Scientist: Let's start with the two sequences. The target is yigZ, an IMPACT family member from Actinomycetaceae, possibly a single domain of it: MANNLVTLRARLAPDGTGGISVEQEIKRSHFLGFAARTDTEAEARAVIEAQRRRYPDARHHCTAFTFLPDGPDSRAQPVTRSSDDGEPSGTAGRPMLETLLGSGLQNVTVVVTRYFGGIKLGTGGLVRAYSGAVAAVLAGAARVRVSRLPVVAFEVSLSQAAALEPWLRSRGWVPLAVDWGASLGAILGAGGAGMAPHETASLGASRGGDPTAVFRLALDGVTEAELATALSEQLAARVELHRAGVQVIESNV
The starting binder is an 86-residue minibinder: DFWDDFFDAFDARFGGDFDDDDEDELDALLEAFFDGDDEAYVARRARLAARFAARNGDREESLEAFFRRVGRRYLRFRAENGLIPQ

Co-folded model of the target and the binder:
């Protein structure tokens, strides 16, 4: 099982904006391809219904969708569906789903709306048109990787924290949070993984010595050992990393 | 993608030499394929290949060999993507 999935950045917003559209004309028929990220069957069906409402006079709104029911760590098979919506059996939804799955994307709904142009395409022509419309709408579409990653927390003196944040960013290690004036004990006690969330409180520098900041970082492209080594070298001091839960991170592909 | 690769390869090797009857037969072949009618598919594949060869002569890869190879690739593609065979 993969620790992540790849999907589209674009979603259909409740106001009807968003998603990706491409139009193709083949033998005077118009094939209007639409794609959007959909994480659930309900979202997929909402996209399909939105396309039907947008093009109510079209004879065919052929569809395919796939999603992982448990997100990036799903051990279950993807849920897949397709529909020919009045095209001859096997000529539209099936090649659309096959093209979608062949792209490597999950959590996507595609709809191809057809306006008949007066020239029949035949079975081969329909397969080509529907698979091609899906390929075209997905080509070059912005993708995101969705990963469930461990989070670590560590304490840094305020005197070093200000320089550390830009240094982390320069290495591509963007903190999830930097809690200035906080201590590690208070952060982990208040809201770490497996902790009671209602005990989260605003935190100050409550421990002896210099005031501190607490950084929280997902282990994205770096191991815990690598991060600890890099931090210790940068700070010229031993840095203890503490597990602080797991978080779903979305990054551009 | 499977379908883009199939149509590109088909067009490059054979498509420019198909007449209207060949295109009608290809459509009937694909219908049998999607319907899972293996007997009709095999018979139509052989007939189309014979008609094409009679008109166009030998090719480095015959039309029948092409469809056999692509058929095997299609089944592998579906299995790799968790789809139900046929």
């Amino acid at each position: 099982m993969a620790n992540n999935l790849v999907t589209l950045r674009a979603r259909l917003a409740p106001d009807g904006t968003g998603g990706i559209s491409v139009e193709q004309e083949i033998k005077r028929s118009h094939f209007l391809g639409f794609a959007a990220r959909t994480d659930t069957e309900a979202e997929a069906r909402a996209v399909i219904e939105a396309q039907r409402r947008r093009y109510p006079d079209a004879r065919h709104h052929c569809t395919a969708f796939t999603f992982l029911p448990d997100g990036p760590d799903s051990r279950a098979q993807p849920v897949t569906r397709s529909s020919d919506d009045g095209e001859p059996s096997g000529t539209a939804g099936r090649p659309m789903l096959e093209t979608l799955l062949g792209s490597g994307l999950q959590n996507v709904t595609v709809v191809v709306t057809r306006y008949f142009g007066g020239i029949k395409l035949g079975t081969g022509g329909l397969v080509r048109a529907y698979s091609g419309a899906v390929a075209a709408v997905l080509a070059g579409a912005a993708r995101v990787r969705v990963s469930r990653l461990p989070v670590v927390a560590f304490e840094v003196s305020l005197s070093q924290a200000a320089a550390l944040e830009p240094w982390l960013r320069s290495r591509g290690w963007v903190p999830l949070a930097v809690d200035w004036g906080a201590s590690l004990g208070a952060i982990l006690g208040a809201g770490g993984a497996g902790m009671a969330p209602h005990e989260t409180a605003s935190l100050g520098a409550s421990r002896g010595g210099d005031p501190t900041a607490v950084f929280r970082l997902a282990l994205d492209g770096v191991t815990e050992a690598e991060l600890a080594t890099a931090l210790s070298e940068q700070l010229a001091a031993r840095v203890e990393l503490h597990r602080a839960g797991v978080q779903v991170i979305e990054s551009n592909v | 993608d499977f379908w883009d690769d199939f149509f590109d390869a088909f067009d490059a090797r054979f498509g420019g030499d198909f007449d209207d009857d060949d295109e009608d037969e290809l459509d009937a072949l694909l219908e049998a394929f999607f319907d899972g009618d293996d007997e009709a598919y095999v018979a139509r594949r052989a007939r189309l290949a014979a008609r094409f060869a009679a008109r166009n002569g030998d090719r480095e890869e015959s039309l029948e060999a092409f469809f056999r190879r692509v058929g095997r690739r299609y089944l592998r593609f579906r299995a790799e993507n968790g789809l139900i065979p046929q």

Colleague: The site is mostly helical. One stretch of the target runs from R94 to S103, another from G122 to A135, with G90 in a nearby loop. It mixes greasy or small residues (P95, L97, L101, V127) with charged ones (R94, E98, R128). The binder meets it with helices 1, 2 and 4 and both of its ends. Every structure and binding effect we discuss is a computer prediction; none has been measured in a laboratory.

Scientist: Trial 1 makes four mutations in the starting design: D4F, F7E, Y74N and N81T. On helix 1, D4 only grazes target G132 and A135, while F7 packs against V127 and R128. On helix 4, Y74 hydrogen-bonds to R94 and E98, and N81 rests on L101. What happens?

Colleague: The variant ranks far lower, so the parent stays. The model finds no dependable placement for it, so there are no new contacts to read. F7E probably hurts by swapping a greasy ring for a charge beside V127, but four mutations together can't be separated.

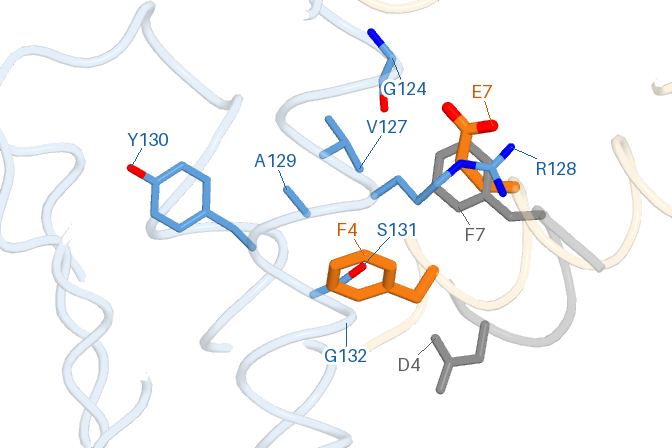
Mutations F7E and D4F, old side chains gray and new ones orange, with target residues G124, V127, R128, A129, Y130, S131 and G132 in blue. These views use one predicted model apiece and draw its polar contacts as dashes; the text goes by what most predictions agree on, which may be fewer bonds.

Scientist: Trial 2 takes the same parent and makes E31Q, R78M, L83F and Q86E. E31 hydrogen-bonds to target T123, R78 forms a salt bridge with E98 while sitting near the like-charged R94, L83 packs on L101, and Q86 just reaches R94.

Colleague: In silico it underperforms by a wide margin, and the parent is unchanged. Yet many contacts survive: Q31 still bonds to T123 and adds the backbone of S89, and F83 spreads over L97, E98 and L101. M78 touches E98 but can't form a salt bridge, which may be part of the cost. The contacts don't settle which mutation matters most.

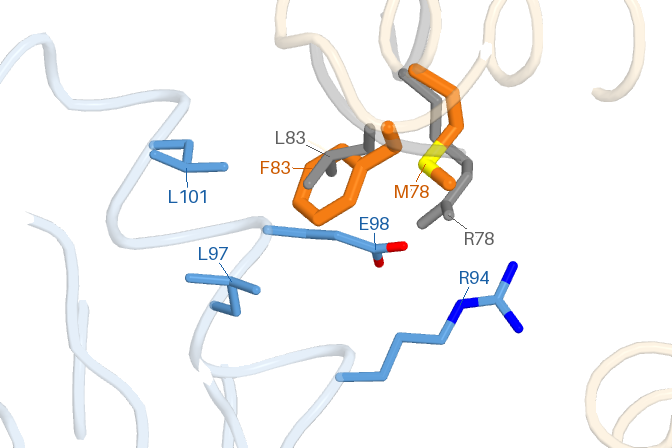
Mutations L83F and R78M beside target residues R94, L97, E98 and L101.

Scientist: Trial 3 is a single mutation, D1M. D1, in the loop at the binder's start, hydrogen-bonds to target T99 and packs on it.

Colleague: This one ranks higher, and it becomes the parent. M1 gives up the hydrogen bond but covers T99, S103 and A135. A longer, uncharged side chain likely suits this patch of small residues better than a short acid.

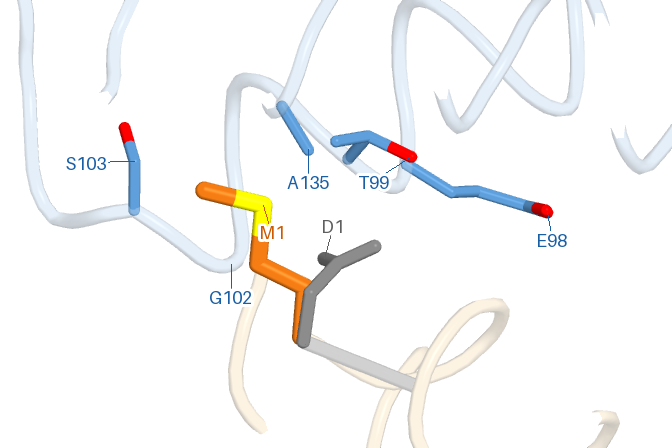
Mutation D1M, with target residues E98, T99, G102, S103 and A135.

Scientist: From the M1 parent, trial 4 combines F33L, F34L, R59D and N81H. F33 grazes target R94, F34 packs on G90, R94 and V127, R59 has no steady target contact, and N81 packs on L101.

Colleague: Predicted binding is stronger again, and all four mutations carry forward. L34 still packs on R94, and its backbone now hydrogen-bonds to that residue. H81 keeps L101, L33 and D59 hold nothing steady, and Y74 loses its bond to R94 but keeps E98. The contacts don't clearly explain the gain, and no single mutation can claim it.

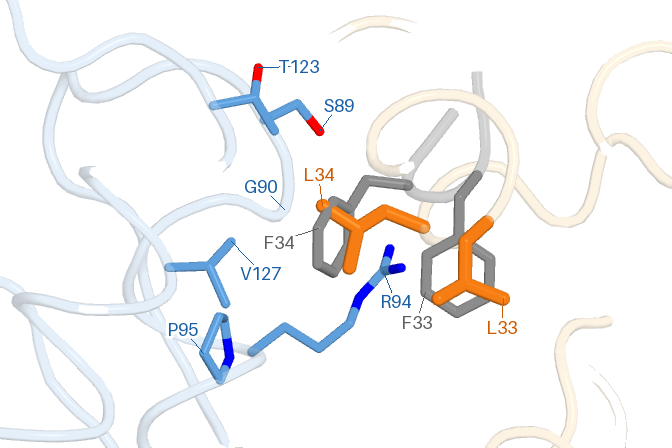
Mutations F34L and F33L near target residues S89, G90, R94, P95, T123 and V127.

Scientist: Trial 5 puts D27E, E31R, Y74W and F77I into that parent. D27 packs on target G122 and T123 and hydrogen-bonds to the backbone of G124. E31 bonds to T123, Y74 bonds to E98, and F77 packs on E98 and G102.

Colleague: Predicted to be very harmful as a set; the parent stands. The model can't place the variant reliably. Y74W takes away the tyrosine hydroxyl and E31R reverses a charge, so either may contribute, but the blame is shared.

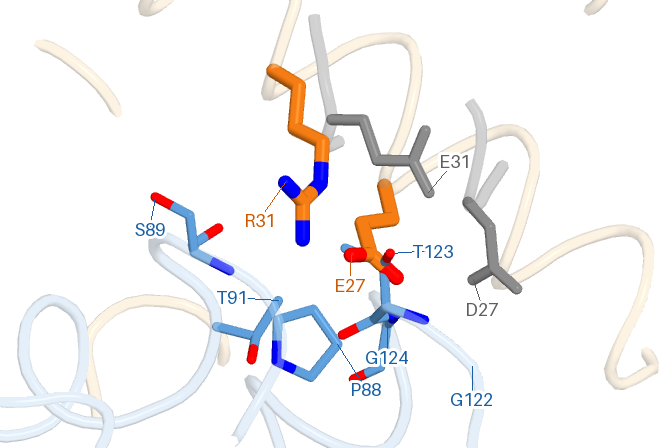
Mutations D27E and E31R, with target residues P88, S89, T91, G122, T123 and G124.

Scientist: Trial 6 tries D27E again, now with L34I, R78T and L83V. The old residues hold G122, T123 and G124 (D27), R94 (L34), E98 (R78) and L101 (L83) on the target.

Colleague: It falls far below the parent, which is kept, and again there is no trustworthy pose. R78T removes the positive charge facing E98, a plausible loss. D27E keeps its charge and only adds length, so its own share is unclear.

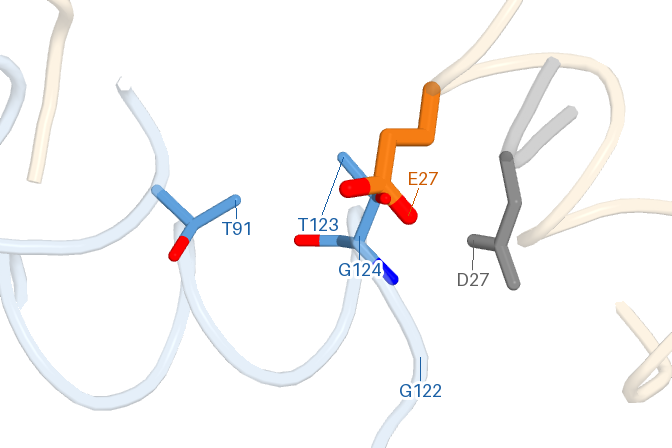
Mutation D27E, with target residues T91, G122, T123 and G124.

Scientist: Trial 7 is M1N alone. In the parent, M1 packs on target T99, G102, S103 and A135.

Colleague: Predicted binding is much weaker, and M1 stays. The binder shifts to a different pose, in which N1 has no steady target contact. Asparagine is shorter and more polar than methionine, so it probably can't replace that packing.

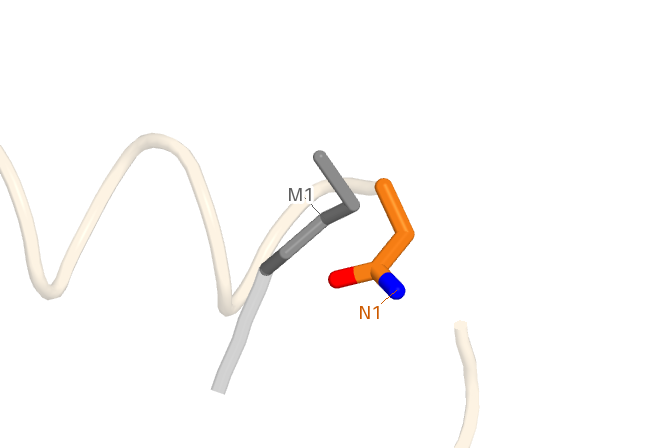
Mutation M1N, with no target residue close enough to be drawn.

Scientist: Trial 8 brings F7Q, D27Y, L34Q and L83W. F7 covers target V127 and R128, D27 sits at G122 to G124, L34 is on R94, and L83 is on L101.

Colleague: The set ranks far lower and is dropped. No firm pose emerges. Two greasy residues become polar glutamines and D27 loses its charge, which likely weakens several places at once, though nothing here isolates one.

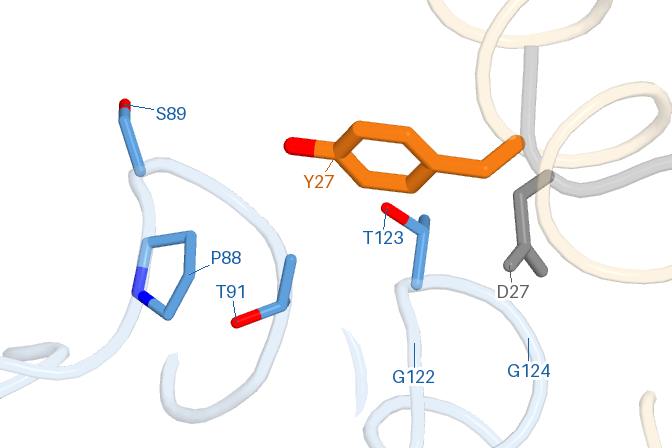
Mutation D27Y, with target residues P88, S89, T91, G122, T123 and G124.

Scientist: Trial 9 has D27N, L34I, F77R and L83F. The positions at stake touch target G122 to G124, R94, E98 with G102, and L101, in that order.

Colleague: Another large drop, and the parent holds. The predicted placement isn't reliable enough to show new contacts. D27N is close in size but uncharged, and F77R trades an aromatic ring for a charge; either could matter.

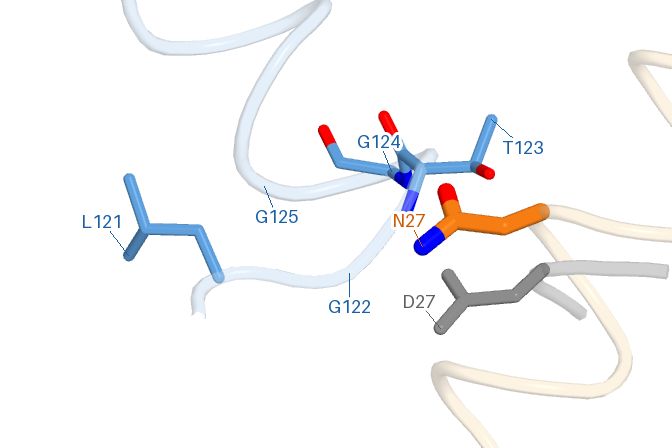
Mutation D27N, with target residues L121, G122, T123, G124 and G125.

Scientist: Trial 10 changes one residue, W3F. W3, on helix 1, packs on target P95, V127 and S131 and hydrogen-bonds to E98.

Colleague: It underperforms the parent badly in silico, so W3 remains. F3 still packs on P95, V127 and S131, and on E98 too, but the hydrogen bond is gone. Elsewhere F77 picks up L101 while L83 lets it go. Since the greasy contacts persist, the lost hydrogen bond and the smaller ring are the likeliest reasons.

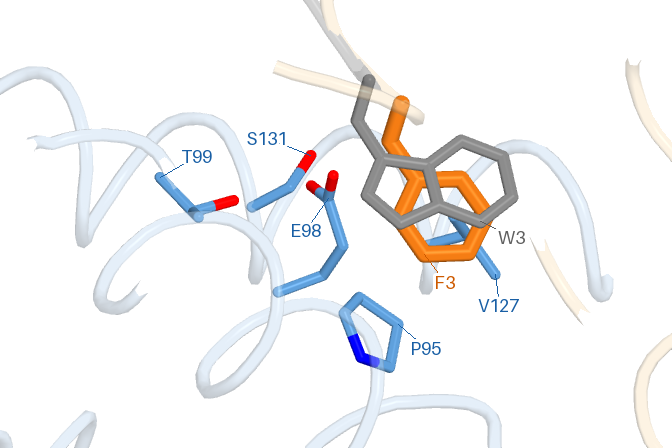
Mutation W3F, with target residues P95, E98, T99, V127 and S131.

Scientist: Trial 11 groups M1L, E31K, L34E and F77D. M1 covers target T99, G102, S103 and A135, E31 bonds to T123, L34 packs on R94, and F77 packs on E98 and G102.

Colleague: Predicted to be strongly harmful, and the parent is retained. No pose can be trusted. F77D sets an acid near the acidic E98, a likely repulsion. M1L is the mildest change chemically, but this trial can't clear it.

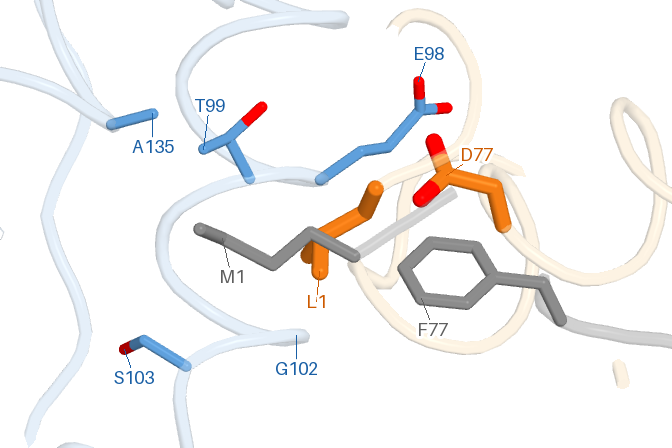
Mutations M1L and F77D, with target residues E98, T99, G102, S103 and A135.

Scientist: Trial 12 is L34M alone. L34 packs on target R94, and its backbone hydrogen-bonds there.

Colleague: Harmless: it ranks level with the parent, which keeps L34. M34 retains both contacts and adds V127. The two side chains are similar in size and greasiness, which probably explains the tie.

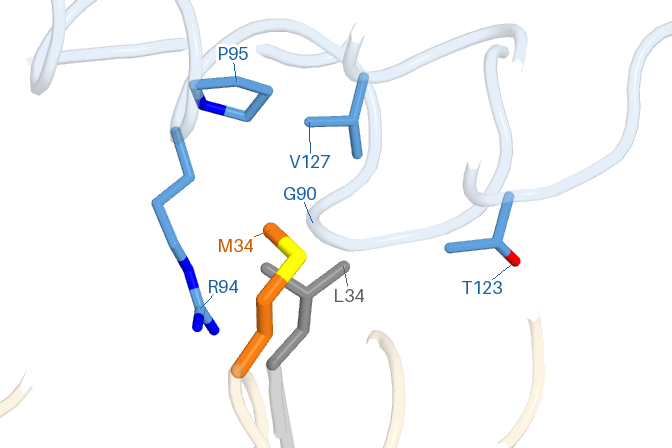
Mutation L34M, with target residues G90, R94, P95, T123 and V127.

Scientist: Trial 13 is D35A, next door on helix 2. D35 only skims target R94.

Colleague: No real change in rank, and the parent keeps D35. A35 skims R94 just as lightly. The acid apparently contributes little here, despite the arginine nearby.

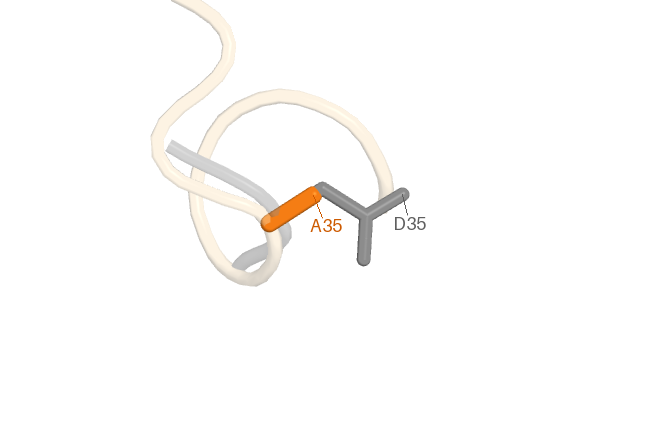
Mutation D35A, with no target residue close enough to be drawn.

Scientist: Trial 14 makes D4E, F10Y, D11E and D27S. D4 grazes target A135, F10 grazes R128, D11 forms a salt bridge with R128, and D27 holds G122 to G124.

Colleague: Predicted binding is far weaker, so the parent stays. E11 keeps its salt bridge and E4 packs on A135, but Y10 loses touch and S27 just reaches G124 and V127. Binder D20 and E23 gain salt bridges to target K27 and R128, and E23 also packs on G124, while E31 loses T123 and L34 its backbone bond. Serine is small and uncharged, so it probably can't do D27's job; still, the mutations come together.

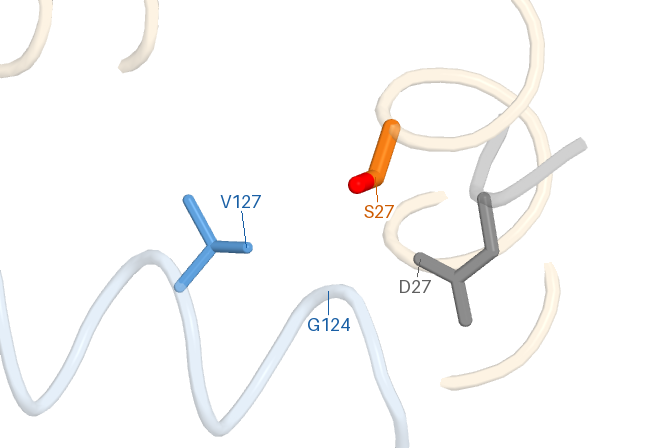
Mutation D27S, with target residues G124 and V127.

Scientist: Trial 15 joins E31R, Y74K, F77L and R78M. E31 bonds to target T123, while the other three all meet E98.

Colleague: It ranks far below the parent and is set aside, with no dependable pose. Y74K and F77L remove two aromatic rings and R78M a salt bridge, so the grip on E98 likely suffers, in shares we can't assign.

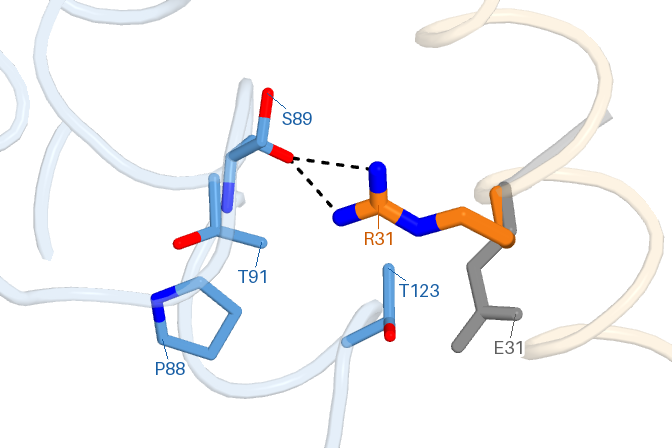
Mutation E31R, with target residues P88, S89, T91 and T123.

Scientist: Trial 16 has F7W, Y74K, F77H and H81T. F7 is on target V127 and R128, Y74 on E98, F77 on E98 and G102, and H81 on L101.

Colleague: Much worse by prediction, and the parent is untouched. The pose is too uncertain to read. F7W stays aromatic but is bulkier, so crowding is possible; the helix 4 changes may be equally to blame.

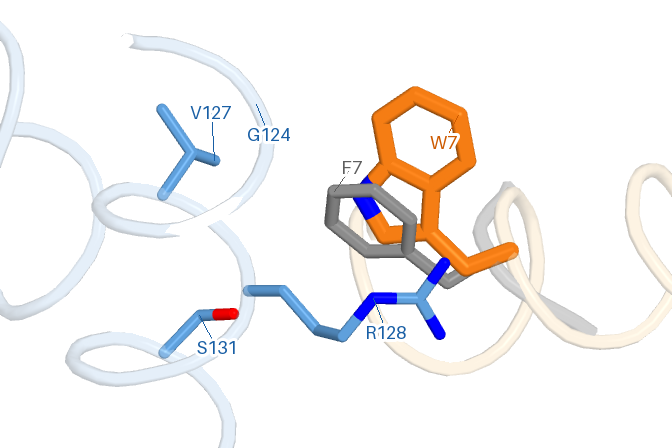
Mutation F7W, with target residues G124, V127, R128 and S131.

Scientist: Trial 17 takes F7Q, D27E, L34D and F77K. Those residues cover target V127 and R128, G122 to G124, R94, and E98 with G102.

Colleague: A steep fall in rank, and the parent remains. The model commits to no placement. Three greasy side chains turn polar or charged, which probably strips away much of the packing.

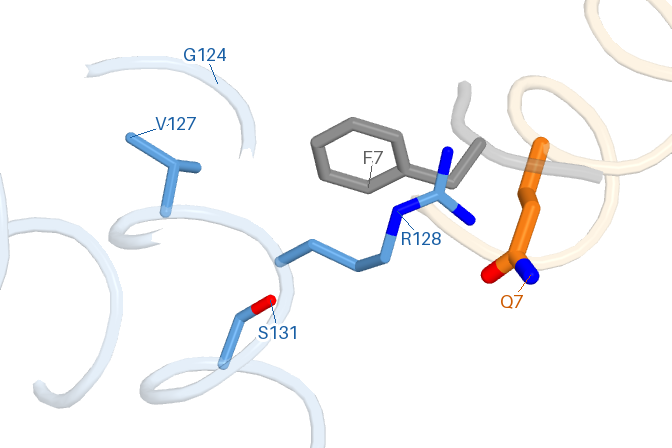
Mutation F7Q, with target residues G124, V127, R128 and S131.

Scientist: Trial 18 is F7A by itself, with F7 packed on target V127 and R128.

Colleague: Alone, it is predicted to be very harmful, and F7 stays. The interface can't be placed with confidence. Alanine is greasy but tiny, so the lost bulk and ring are the probable cause.

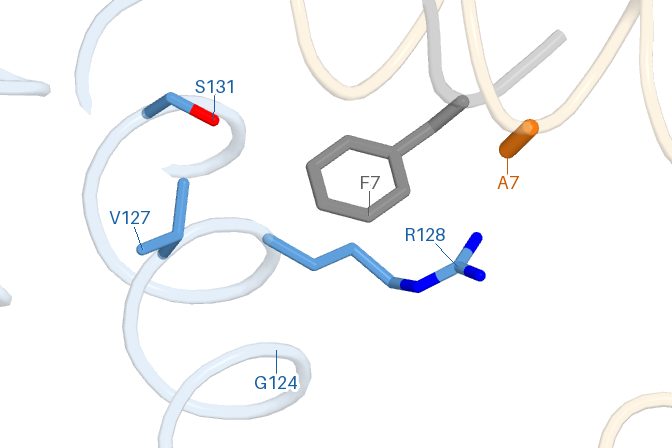
Mutation F7A, with target residues G124, V127, R128 and S131.

Scientist: So which design comes out on top?

Colleague: The parent from trial 4, which carries D1M, F33L, F34L, R59D and N81H. It ranks higher than the start, with a confidently predicted interface: MFWDDFFDAFDARFGGDFDDDDEDELDALLEALLDGDDEAYVARRARLAARFAARNGDDEESLEAFFRRVGRRYLRFRAEHGLIPQ

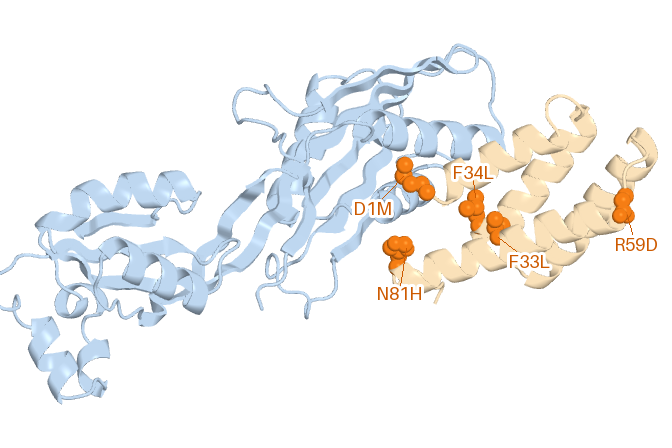
The whole final complex, target pale blue and binder pale orange, with the side chains that differ from the start as orange spheres.

Scientist: What does this target want from a binder, then?

Colleague: The clearest lessons come from single mutations. The predictions favor a large aromatic at position 7 against V127 and R128, since alanine fails there, and tryptophan at position 3, which joins greasy packing to a hydrogen bond with E98. At position 1 they favor methionine over aspartate or asparagine, beside T99, G102, S103 and A135. Position 34, by R94, accepts leucine or methionine equally. Position 35 tolerates alanine.

The rest is less certain, because those mutations were only tried in groups. Keeping D27 at G122 to G124, E31 at T123, and Y74, F77 and R78 around E98 looks prudent: every set that altered any of them ranks far lower. The same holds for L83 on L101, while histidine at 81 comes with a winning set. What to avoid, on these predictions, is shrinking the helix 1 aromatics or putting a short polar residue at position 1. Polar or charged swaps at 34 and 77 are also best avoided, though that advice rests on grouped mutations.